# Mutating an antibody against a UPF0102 protein

The target was UPF0102 protein KDB80_03200 from a Planctomycetota bacterium: MTPPPRRAKAPRSELGAAGEELAATRLRASGYRIVARNLRTRIAEIDILARRRRLWVAVEVKTRRGPVAPERTVDPRQLERLADALRALAPSLAPRPRSLRVDVVAITVPVPDSDPELWHFPGDAFPPDG

The starting binder was an antibody Fv: VH: EVQLVESGGGLVQPGRSLKLSCLASGSTISDYFMKWIRQAPGKGLEWVASIDAGDGDTYYADTVKGRFTISRDNARNTLYLQMTSLRSEDTALYYCAATPGKRYNNAIAFWGPGTVVTVSS VL: EIVLTQSPTTMAASPGEKVTLNCLASSSVYSVTWYQQKSGASPKLWIYGTSNLASGVPNRFSGSGSGTSYSLAISSMEAEDVATYYCLHLSLNLRYTFGAGTKLELK

The two are predicted to dock like this:
């Protein structure tokens, strides 16, 4: 039995950074206020923390090149960690949340030099604990 | 605070080659998305090439693709631009530049003073 | 493929005047970055993400826009604002496109 391999630090990518900027822009156009980006918590890093009235949303952004189905970029365990992180964060948020949600924004550039395609997958809203 | 200093510019004839260097200090270049940007005399800014921090993928403007190669040497904290088949339209001040790698800031934030390349007969 | 067209090419303003510089994209973009370049100097990051001021940029500057139309505004011109201003877009194909610049002069 060998010990599990150490997880290498994920490489940073300029594609990911550009995708997050696009996602933030589209969320603002949809009426969200962007409260924070790349917010580190003990449980997870939240790519975008957004708010609309008293709905607070943790948004996971996935950016890929090629014809990858949007659902293939989603890790359900990461979404669970984001929900947990958002619940833990909720007591410190102002205005106080009435509901929480975890969303996925998937961005693809299906063909080189093509326009990006953006898919927004809202999750189910849930109450803050507390 | 990263500081960037370019060198290797000069006067060369068309068709010849030249290699530019950019020495970084104060920070490690592997933490940055590194770029070459040029500015012809009296003209605007033009992106030339980029190298990604993580996997080292490279990207080129169409005007230089196939002729220029961006690379880095992390041990020497140095970015390079190998230029071949130089043309008179490559005459410019060449800037080394860096994107600091923060998720919310993909803007080019740090610039060197530039090194001049003149391609003339 | 994206072309950024800056207007006017040159603008003069007196101290205290409101200044607006325009950046028009040939097709819709998700954000624009602005750079200030003074004569003989390297460009400086000025506004990023369309509307966020870089560190040290005076509050009289603002950025706005969406779609194809973006602007940089100065609420009250000062002599130190004399510079050439460039807009920039980064595509998801990782291509950088600069506008040709607007030269802002003191009247």
């Amino acid at each position: 039995m060998t010990p599990p391999p150490r997880r290498a630090k994920a490489p940073r990518s300029e594609l990911g950074a550009a995708g997050e900027e696009l996602a933030a822009t589209r969320l603002r156009a949809s009426g969200y206020r962007i409260v924070a980006r790349n917010l580190r918590t003990r449980i997870a890093e939240i790519d975008i923390l957004a708010r609309r009235r008293r709905l607070w949303v943790a948004v996971e952004v996935k950016t890929r090149r090629g014809p990858v189905a949007p659902e293939r970029t989603v890790d359900p365990r990461q979404l669970e960690r984001l929900a947990d992180a958002l619940r833990a964060l909720a007591p410190s948020l102002a205005p106080r949340p009435r509901s929480l949600r975890v969303d996925v924004v998937a961005i693809t550039v299906p063909v080189p030099d093509s326009d990006p395609e953006l898919w927004h997958f809202p999750g189910d809203a849930f109450p803050p604990d507390g | 605070e990263v500081q960037l200093v370019e060198s290797g510019g000069g006067l060369v004839q068309p068709g010849r080659s030249l290699k530019l260097s950019c020495l970084a200090s104060g920070s490690t270049i592997s933490d940055y998305f590194m770029k070459w940007i040029r500015q012809a005399p009296g003209k605007g800014l033009e992106w030339v090439a980029s190298i990604d921090a993580g996997d080292g993928d490279t990207y080129y403007a169409d005007t230089v693709k196939g002729r220029f190669t961006i690379s880095r040497d992390n041990a020497r904290n140095t970015l390079y631009l190998q230029m071949t088949s130089l043309r008179s339209e490559d005459t410019a001040l060449y800037y080394c530049a860096a994107t600091p790698g923060k998720r919310y800031n993909n803007a080019i934030a740090f610039w060197g003073p530039g090194t001049v390349v003149t391609v003339s007969s | 493929e994206i072309v950024l067209t800056q207007s006017p090419t040159t603008m003069a303003a007196s101290p205290g005047e409101k200044v607006t510089l325009n950046c028009l994209a040939s097709s819709s973009v998700y954000s624009v970055t602005w750079y200030q370049q003074k004569s003989g100097a390297s460009p400086k990051l000025w506004i990023y993400g369309t509307s966020n001021l870089a560190s040290g940029v005076p509050n009289r500057f603002s950025g706005s826009g969406s779609g194809t139309s973006y602007s940089l505004a100065i609420s009250s011109m000062e002599a130190e604002d004399v510079a050439t201003y460039y807009c920039l877009h980064l595509s998801l194909n990782l291509r950088y496109t600069f506008g040709a610049g607007t030269k802002l002069e003191l009247k």

The site centered on a target helix carrying Glu14 and Glu21, along with the loop just before it. The heavy chain (HC) covered Arg12 and Ser13 in that loop, while the light chain (LC) lay along the helix and reached Val109 and Pro116. Both chains contacted Glu14.

Antibody residues always carry HC or LC here, and unprefixed residues belong to the target. Numbering is sequential along each chain, not by an antibody scheme. All structures and outcomes were computed, and no affinity was measured. Each mutant was built on, and compared with, the best design so far, called the reference.

## 1. HC K102Y

HC K102Y was predicted to weaken binding greatly. HC Lys102, in CDR-H3, had only grazed Arg12. The tyrosine mutant could not be placed reliably on the target, so contacts did not explain the loss.

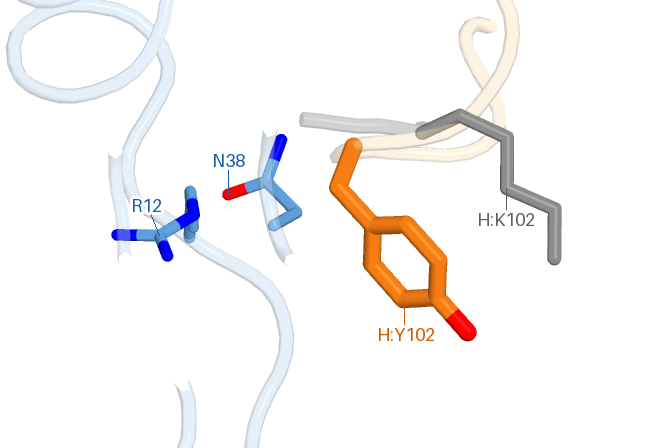
HC K102Y by Arg12 and Asn38, with the old side chain gray, the new one orange and target residues blue. Here and below, any dashes link polar atoms that lie close in one sampled model; only those that persist from model to model count as bonds in the text.

## 2. HC Y59W

With HC Y59W, predicted affinity was much lower. HC Tyr59, in CDR-H2, made marginal contact with Arg65. Tryptophan may have been too bulky, but there was no dependable pose to check.

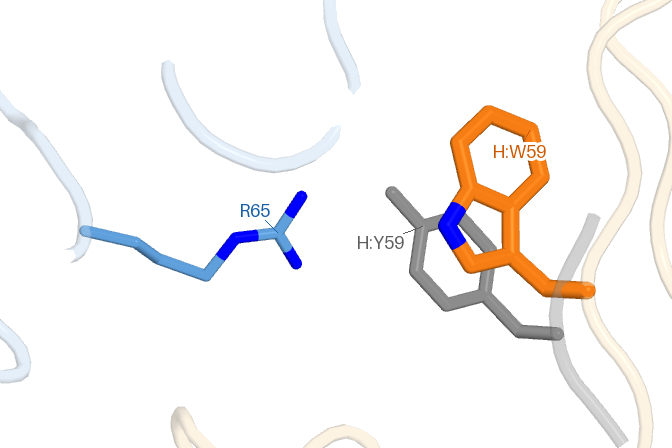
HC Y59W near Arg65, overlaid on the reference pose.

## 3. HC G54V

HC G54V was predicted to be beneficial and became the reference. HC Gly54, in CDR-H2, had no consistent contact, whereas valine packed against Pro11 and Ser13. A small hydrophobic side chain probably filled unused space beside the target loop.

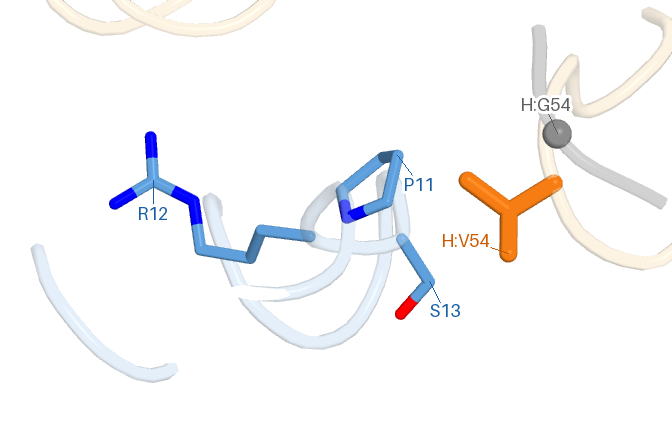
HC G54V beside Pro11, Arg12 and Ser13.

## 4. HC F33N + HC K102Y

Predicted affinity was higher with HC F33N + HC K102Y, and both mutations were carried forward. In CDR-H1, HC Phe33 had rested on Ser13 and Glu14. Asparagine kept the Glu14 contact and hydrogen-bonded to the Arg12 backbone.

In the outgoing reference, HC Lys102 formed a salt bridge with Glu45 but sat near the like charge of Arg40. Tyrosine instead lay against Lys9, Arg12 and Asn38 and bonded to the Ala10 backbone. The contrast with mutant 1 suggested that it depended on HC Asn33, HC Val54 or both.

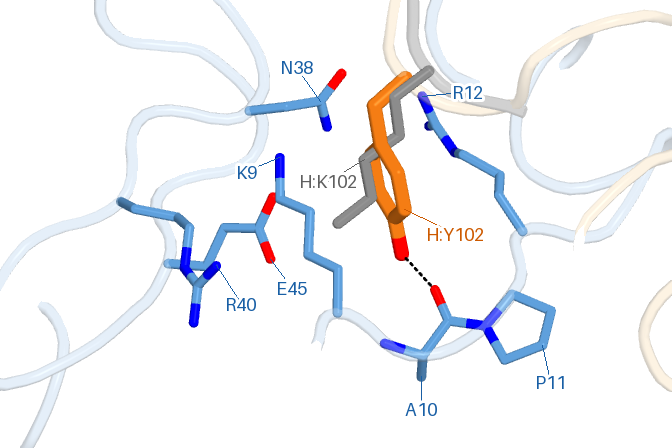
HC K102Y among Lys9, Arg12, Asn38, Arg40 and Glu45.

## 5. HC Y102L

HC Y102L was predicted to be strongly deleterious. Leucine retained only the Asn38 contact, and LC Asn93 and LC Arg95 lost their links to Ser114 and Asp113. It apparently lacked the reach and polar tip needed to engage the target loop.

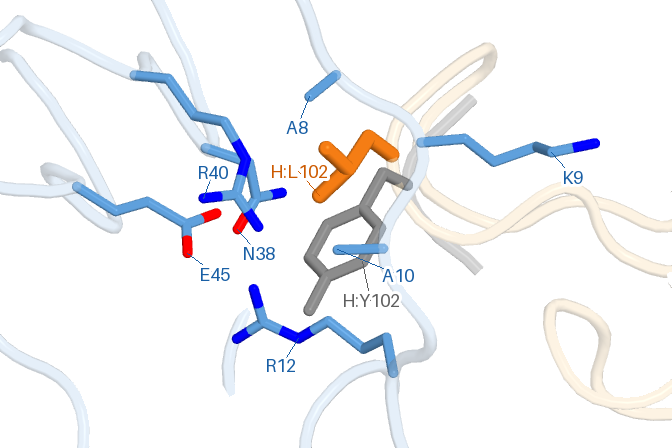
HC Y102L near Lys9, Ala10, Arg12 and Asn38.

## 6. HC Y59E + LC Y96F

Together, HC Y59E + LC Y96F were predicted to weaken binding sharply. In the reference, HC Tyr59 hydrogen-bonded to Arg65, and LC Tyr96, in CDR-L3, to Glu14. Both hydroxyls were removed and no reliable pose emerged, so either mutation could have been responsible.

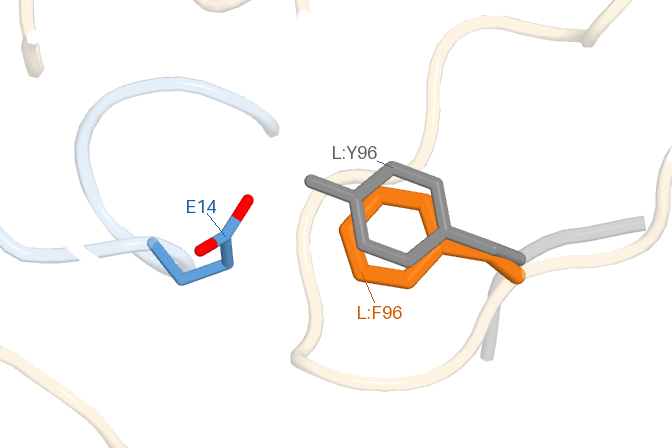
LC Y96F beside Glu14, overlaid on the reference pose.

## 7. HC Y102W

Predicted affinity was far lower for HC Y102W. Tryptophan kept only the contact with Lys9. Elsewhere, HC Asn105 gained a hydrogen bond to Arg37, but LC Tyr96 stopped packing against Glu14. An aromatic ring alone seemed insufficient here.

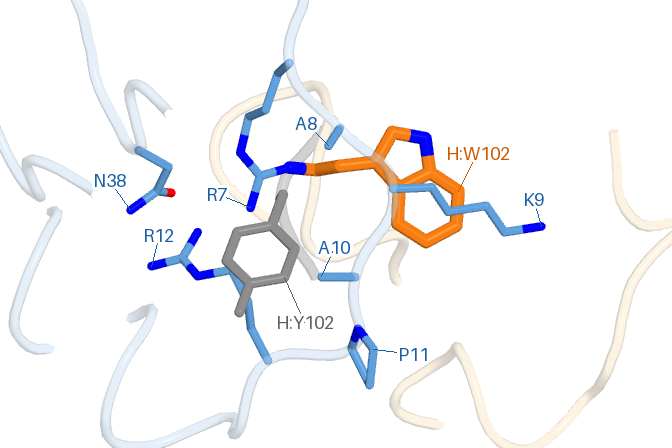
HC Y102W near Lys9, Ala10, Arg12 and Asn38.

## 8. HC N33Y + HC Y102R

The pair HC N33Y + HC Y102R was predicted to be highly deleterious. HC Tyr33 preserved the bond to the Arg12 backbone and touched Ser13 and Glu14. HC Arg102 bonded to the Ala10 backbone and Asn38 and paired with Glu45, though it approached the positive Arg12. These mostly favorable contacts did not explain so large a loss.

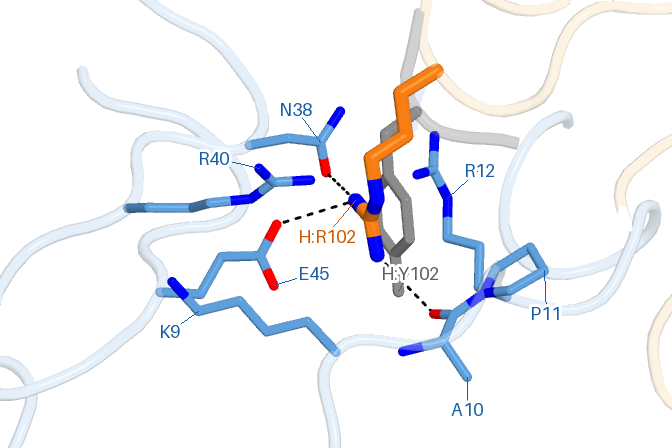
HC Y102R among Ala10, Arg12, Asn38 and Glu45.

## 9. HC Y102R

Alone, HC Y102R was predicted to be neutral, and the reference stayed. Like tyrosine, arginine bonded to the Ala10 backbone and packed against Arg12 and Asn38. Its salt bridge with Glu45 may have offset repulsion from Arg12. This implicated HC N33Y in mutant 8, at least alongside HC Arg102.

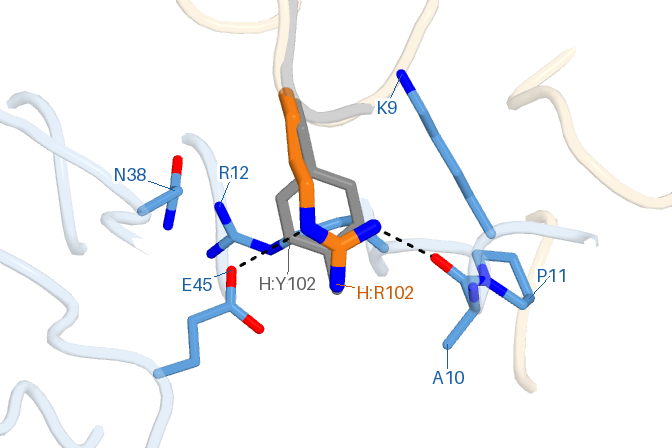
HC Y102R with Lys9, Ala10, Arg12, Asn38 and Glu45.

## 10. HC D52E

HC D52E gave a much lower predicted affinity. Glutamate kept the contacts HC Asp52 had made with Ser13 and the Glu14 backbone, but the pose shifted, breaking the packing of LC Leu92 against Leu22 and LC Tyr96 against Glu14. One extra methylene at the start of the helix probably displaced the antibody.

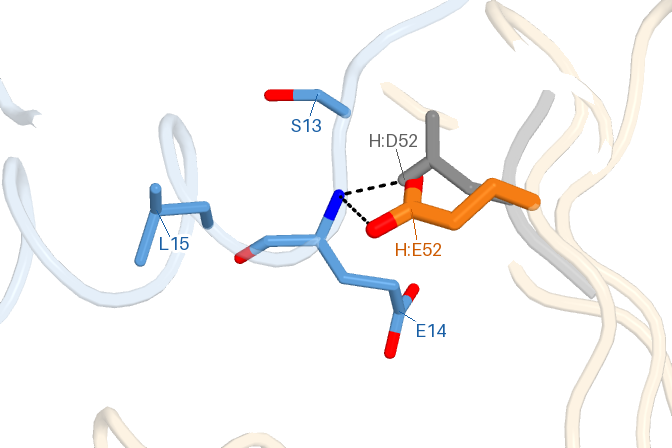
HC D52E beside Ser13, Glu14 and Leu15.

## 11. LC G49S

LC G49S was predicted to strengthen binding and joined the reference. LC Gly49, in CDR-L2, had scarcely reached Glu21, while serine offered it a hydrogen bond. That apparently outweighed losing the bond from HC Asn105 to Glu21 and the salt bridge from LC Arg95 to Asp113.

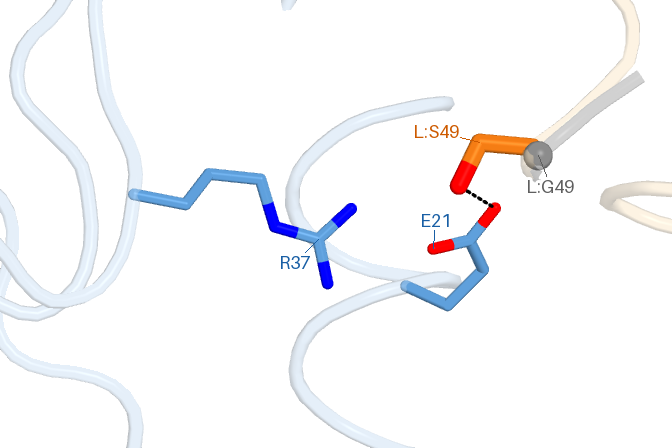
LC G49S near Glu21 and Arg37.

## 12. LC S49R + LC Y96F

For LC S49R + LC Y96F, predicted affinity was far lower. The mutations removed hydroxyls bonded to Glu21 and Glu14, and the binding mode became uncertain. LC Y96F, shared with mutant 6, was a suspect but was not isolated.

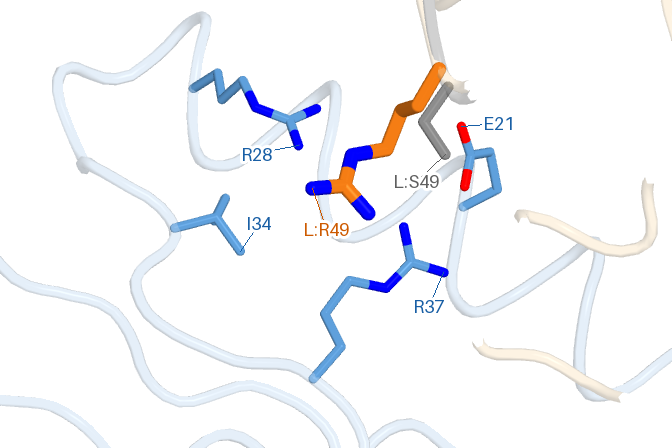
LC S49R near Glu21, Arg28 and Arg37, overlaid on the reference pose.

## 13. HC N106Y

HC N106Y was predicted to be deleterious. HC Asn106, in CDR-H3, had hydrogen-bonded to Glu14 and touched Ala17. Tyrosine kept Ala17 but bonded to Arg12 and Asn38 instead, while HC Tyr102 lost its Arg12 contact. Despite gains elsewhere, giving up Glu14 and competing with a neighbor seemed a poor trade.

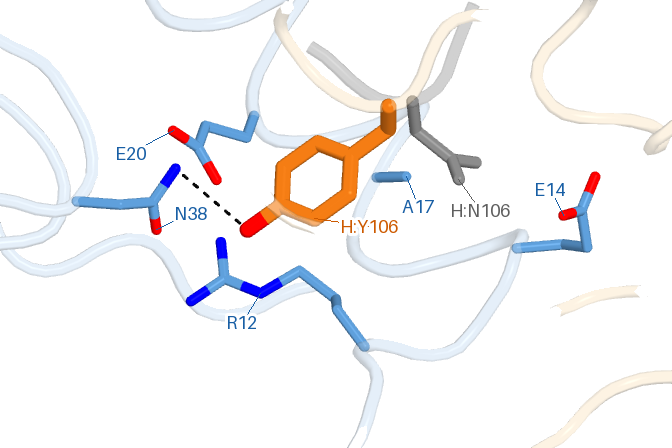
HC N106Y among Arg12, Glu14, Ala17 and Asn38.

## 14. LC Y30N

LC Y30N was predicted to weaken binding severely. LC Tyr30, in CDR-L1, had lain across Glu21, Leu22 and Thr25. Asparagine probably could not cover that stretch of helix, although no trustworthy pose was available to confirm it.

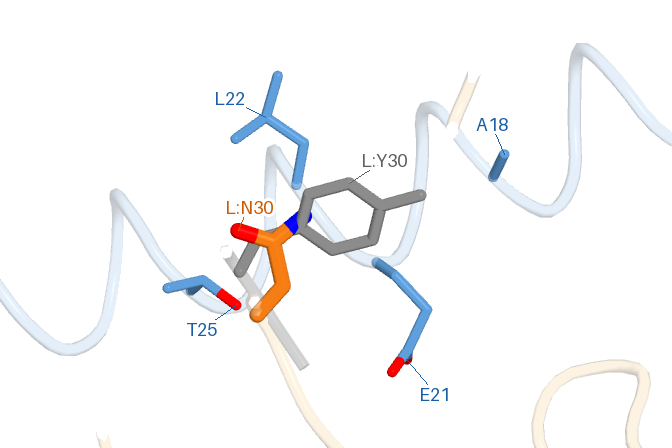
LC Y30N by Glu21, Leu22 and Thr25, overlaid on the reference pose.

## 15. HC N106F + LC Y30F

Combining HC N106F + LC Y30F made predicted affinity much lower. HC Phe106 could not supply asparagine's hydrogen bond to Glu14, while LC Phe30 kept the ring but dropped the hydroxyl. The complex could not be modelled with confidence, and the two effects could not be separated.

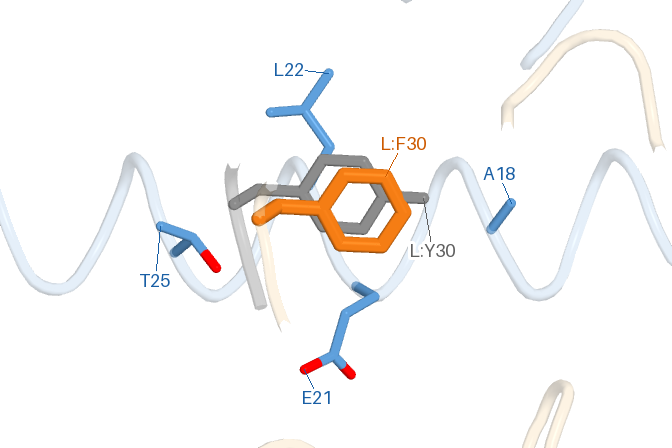
LC Y30F by Glu21, Leu22 and Thr25, overlaid on the reference pose.

## 16. LC L92R

LC L92R was predicted to be strongly deleterious. LC Leu92, in CDR-L3, had occupied a hydrophobic patch formed by Ala18, Val109 and Pro116. The mutant had no reliable pose, plausibly because burying a charge there was costly.

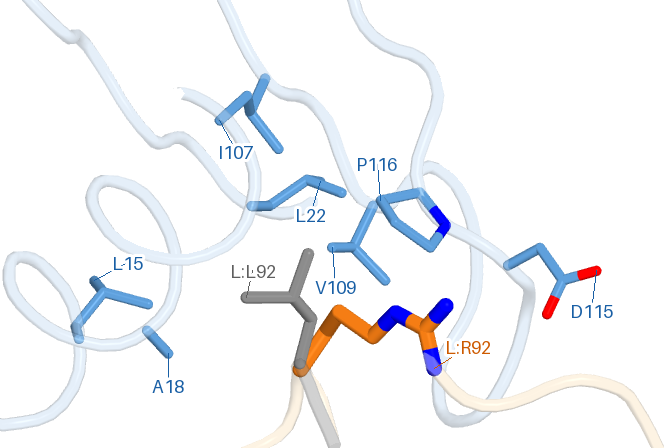
LC L92R near Ala18, Val109 and Pro116, overlaid on the reference pose.

## 17. HC G101V + HC Y102R

HC G101V + HC Y102R was predicted to weaken binding. The backbone bond from HC Gly101 to Arg12 gave way to valine packing against Pro11. HC Arg102 traded tyrosine's packing for bonds to Ala10 and Glu45 but sat near both Arg12 and Arg40, and LC Leu92 lost Val109. Mutant 9 pointed toward the valine as the cause, though it had used an earlier reference.

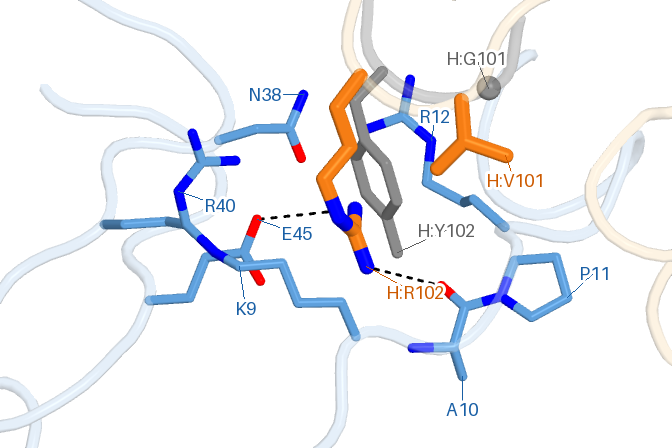
HC G101V + HC Y102R among Pro11, Arg12, Arg40 and Glu45.

## The final design

The best design was mutant 11, carrying HC F33N + HC G54V + HC K102Y + LC G49S. Its predicted affinity was much higher than the starting antibody's, and its interface was modelled with confidence.

Final sequence: VH: EVQLVESGGGLVQPGRSLKLSCLASGSTISDYNMKWIRQAPGKGLEWVASIDAVDGDTYYADTVKGRFTISRDNARNTLYLQMTSLRSEDTALYYCAATPGYRYNNAIAFWGPGTVVTVSS VL: EIVLTQSPTTMAASPGEKVTLNCLASSSVYSVTWYQQKSGASPKLWIYSTSNLASGVPNRFSGSGSGTSYSLAISSMEAEDVATYYCLHLSLNLRYTFGAGTKLELK

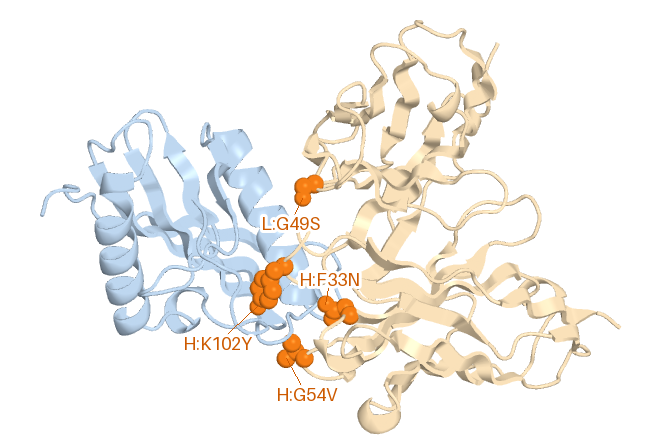
The final complex, with the target pale blue, the binder pale orange and side chains that differ from the start as orange spheres.

## What this target wants

Along the helix, the predictions favored polar partners for two glutamates. Glu14 took a salt bridge from HC Lys35 and hydrogen bonds from HC Asn106 and LC Tyr96, with the short HC Asp52 at its backbone. Glu21 took small hydroxyls from LC Ser31 and LC Ser49. Nearby, the aromatic LC Tyr30 covered the helix and the hydrophobic LC Leu92 met the Val109 patch.

At the basic loop, they favored a compact hydrophobic side chain, HC Val54, and the combination of HC Asn33 with HC Tyr102. HC position 102 seemed to need both reach and a polar tip, since only arginine matched tyrosine there.

The predictions argued against lengthening HC Asp52, shrinking LC Tyr30, charging LC Leu92, or placing tryptophan at HC position 59 or a ring at HC position 106. With less certainty, because the evidence came from paired mutations, they also favored keeping HC Gly101, a small polar residue at HC position 33 and the hydroxyl of LC Tyr96.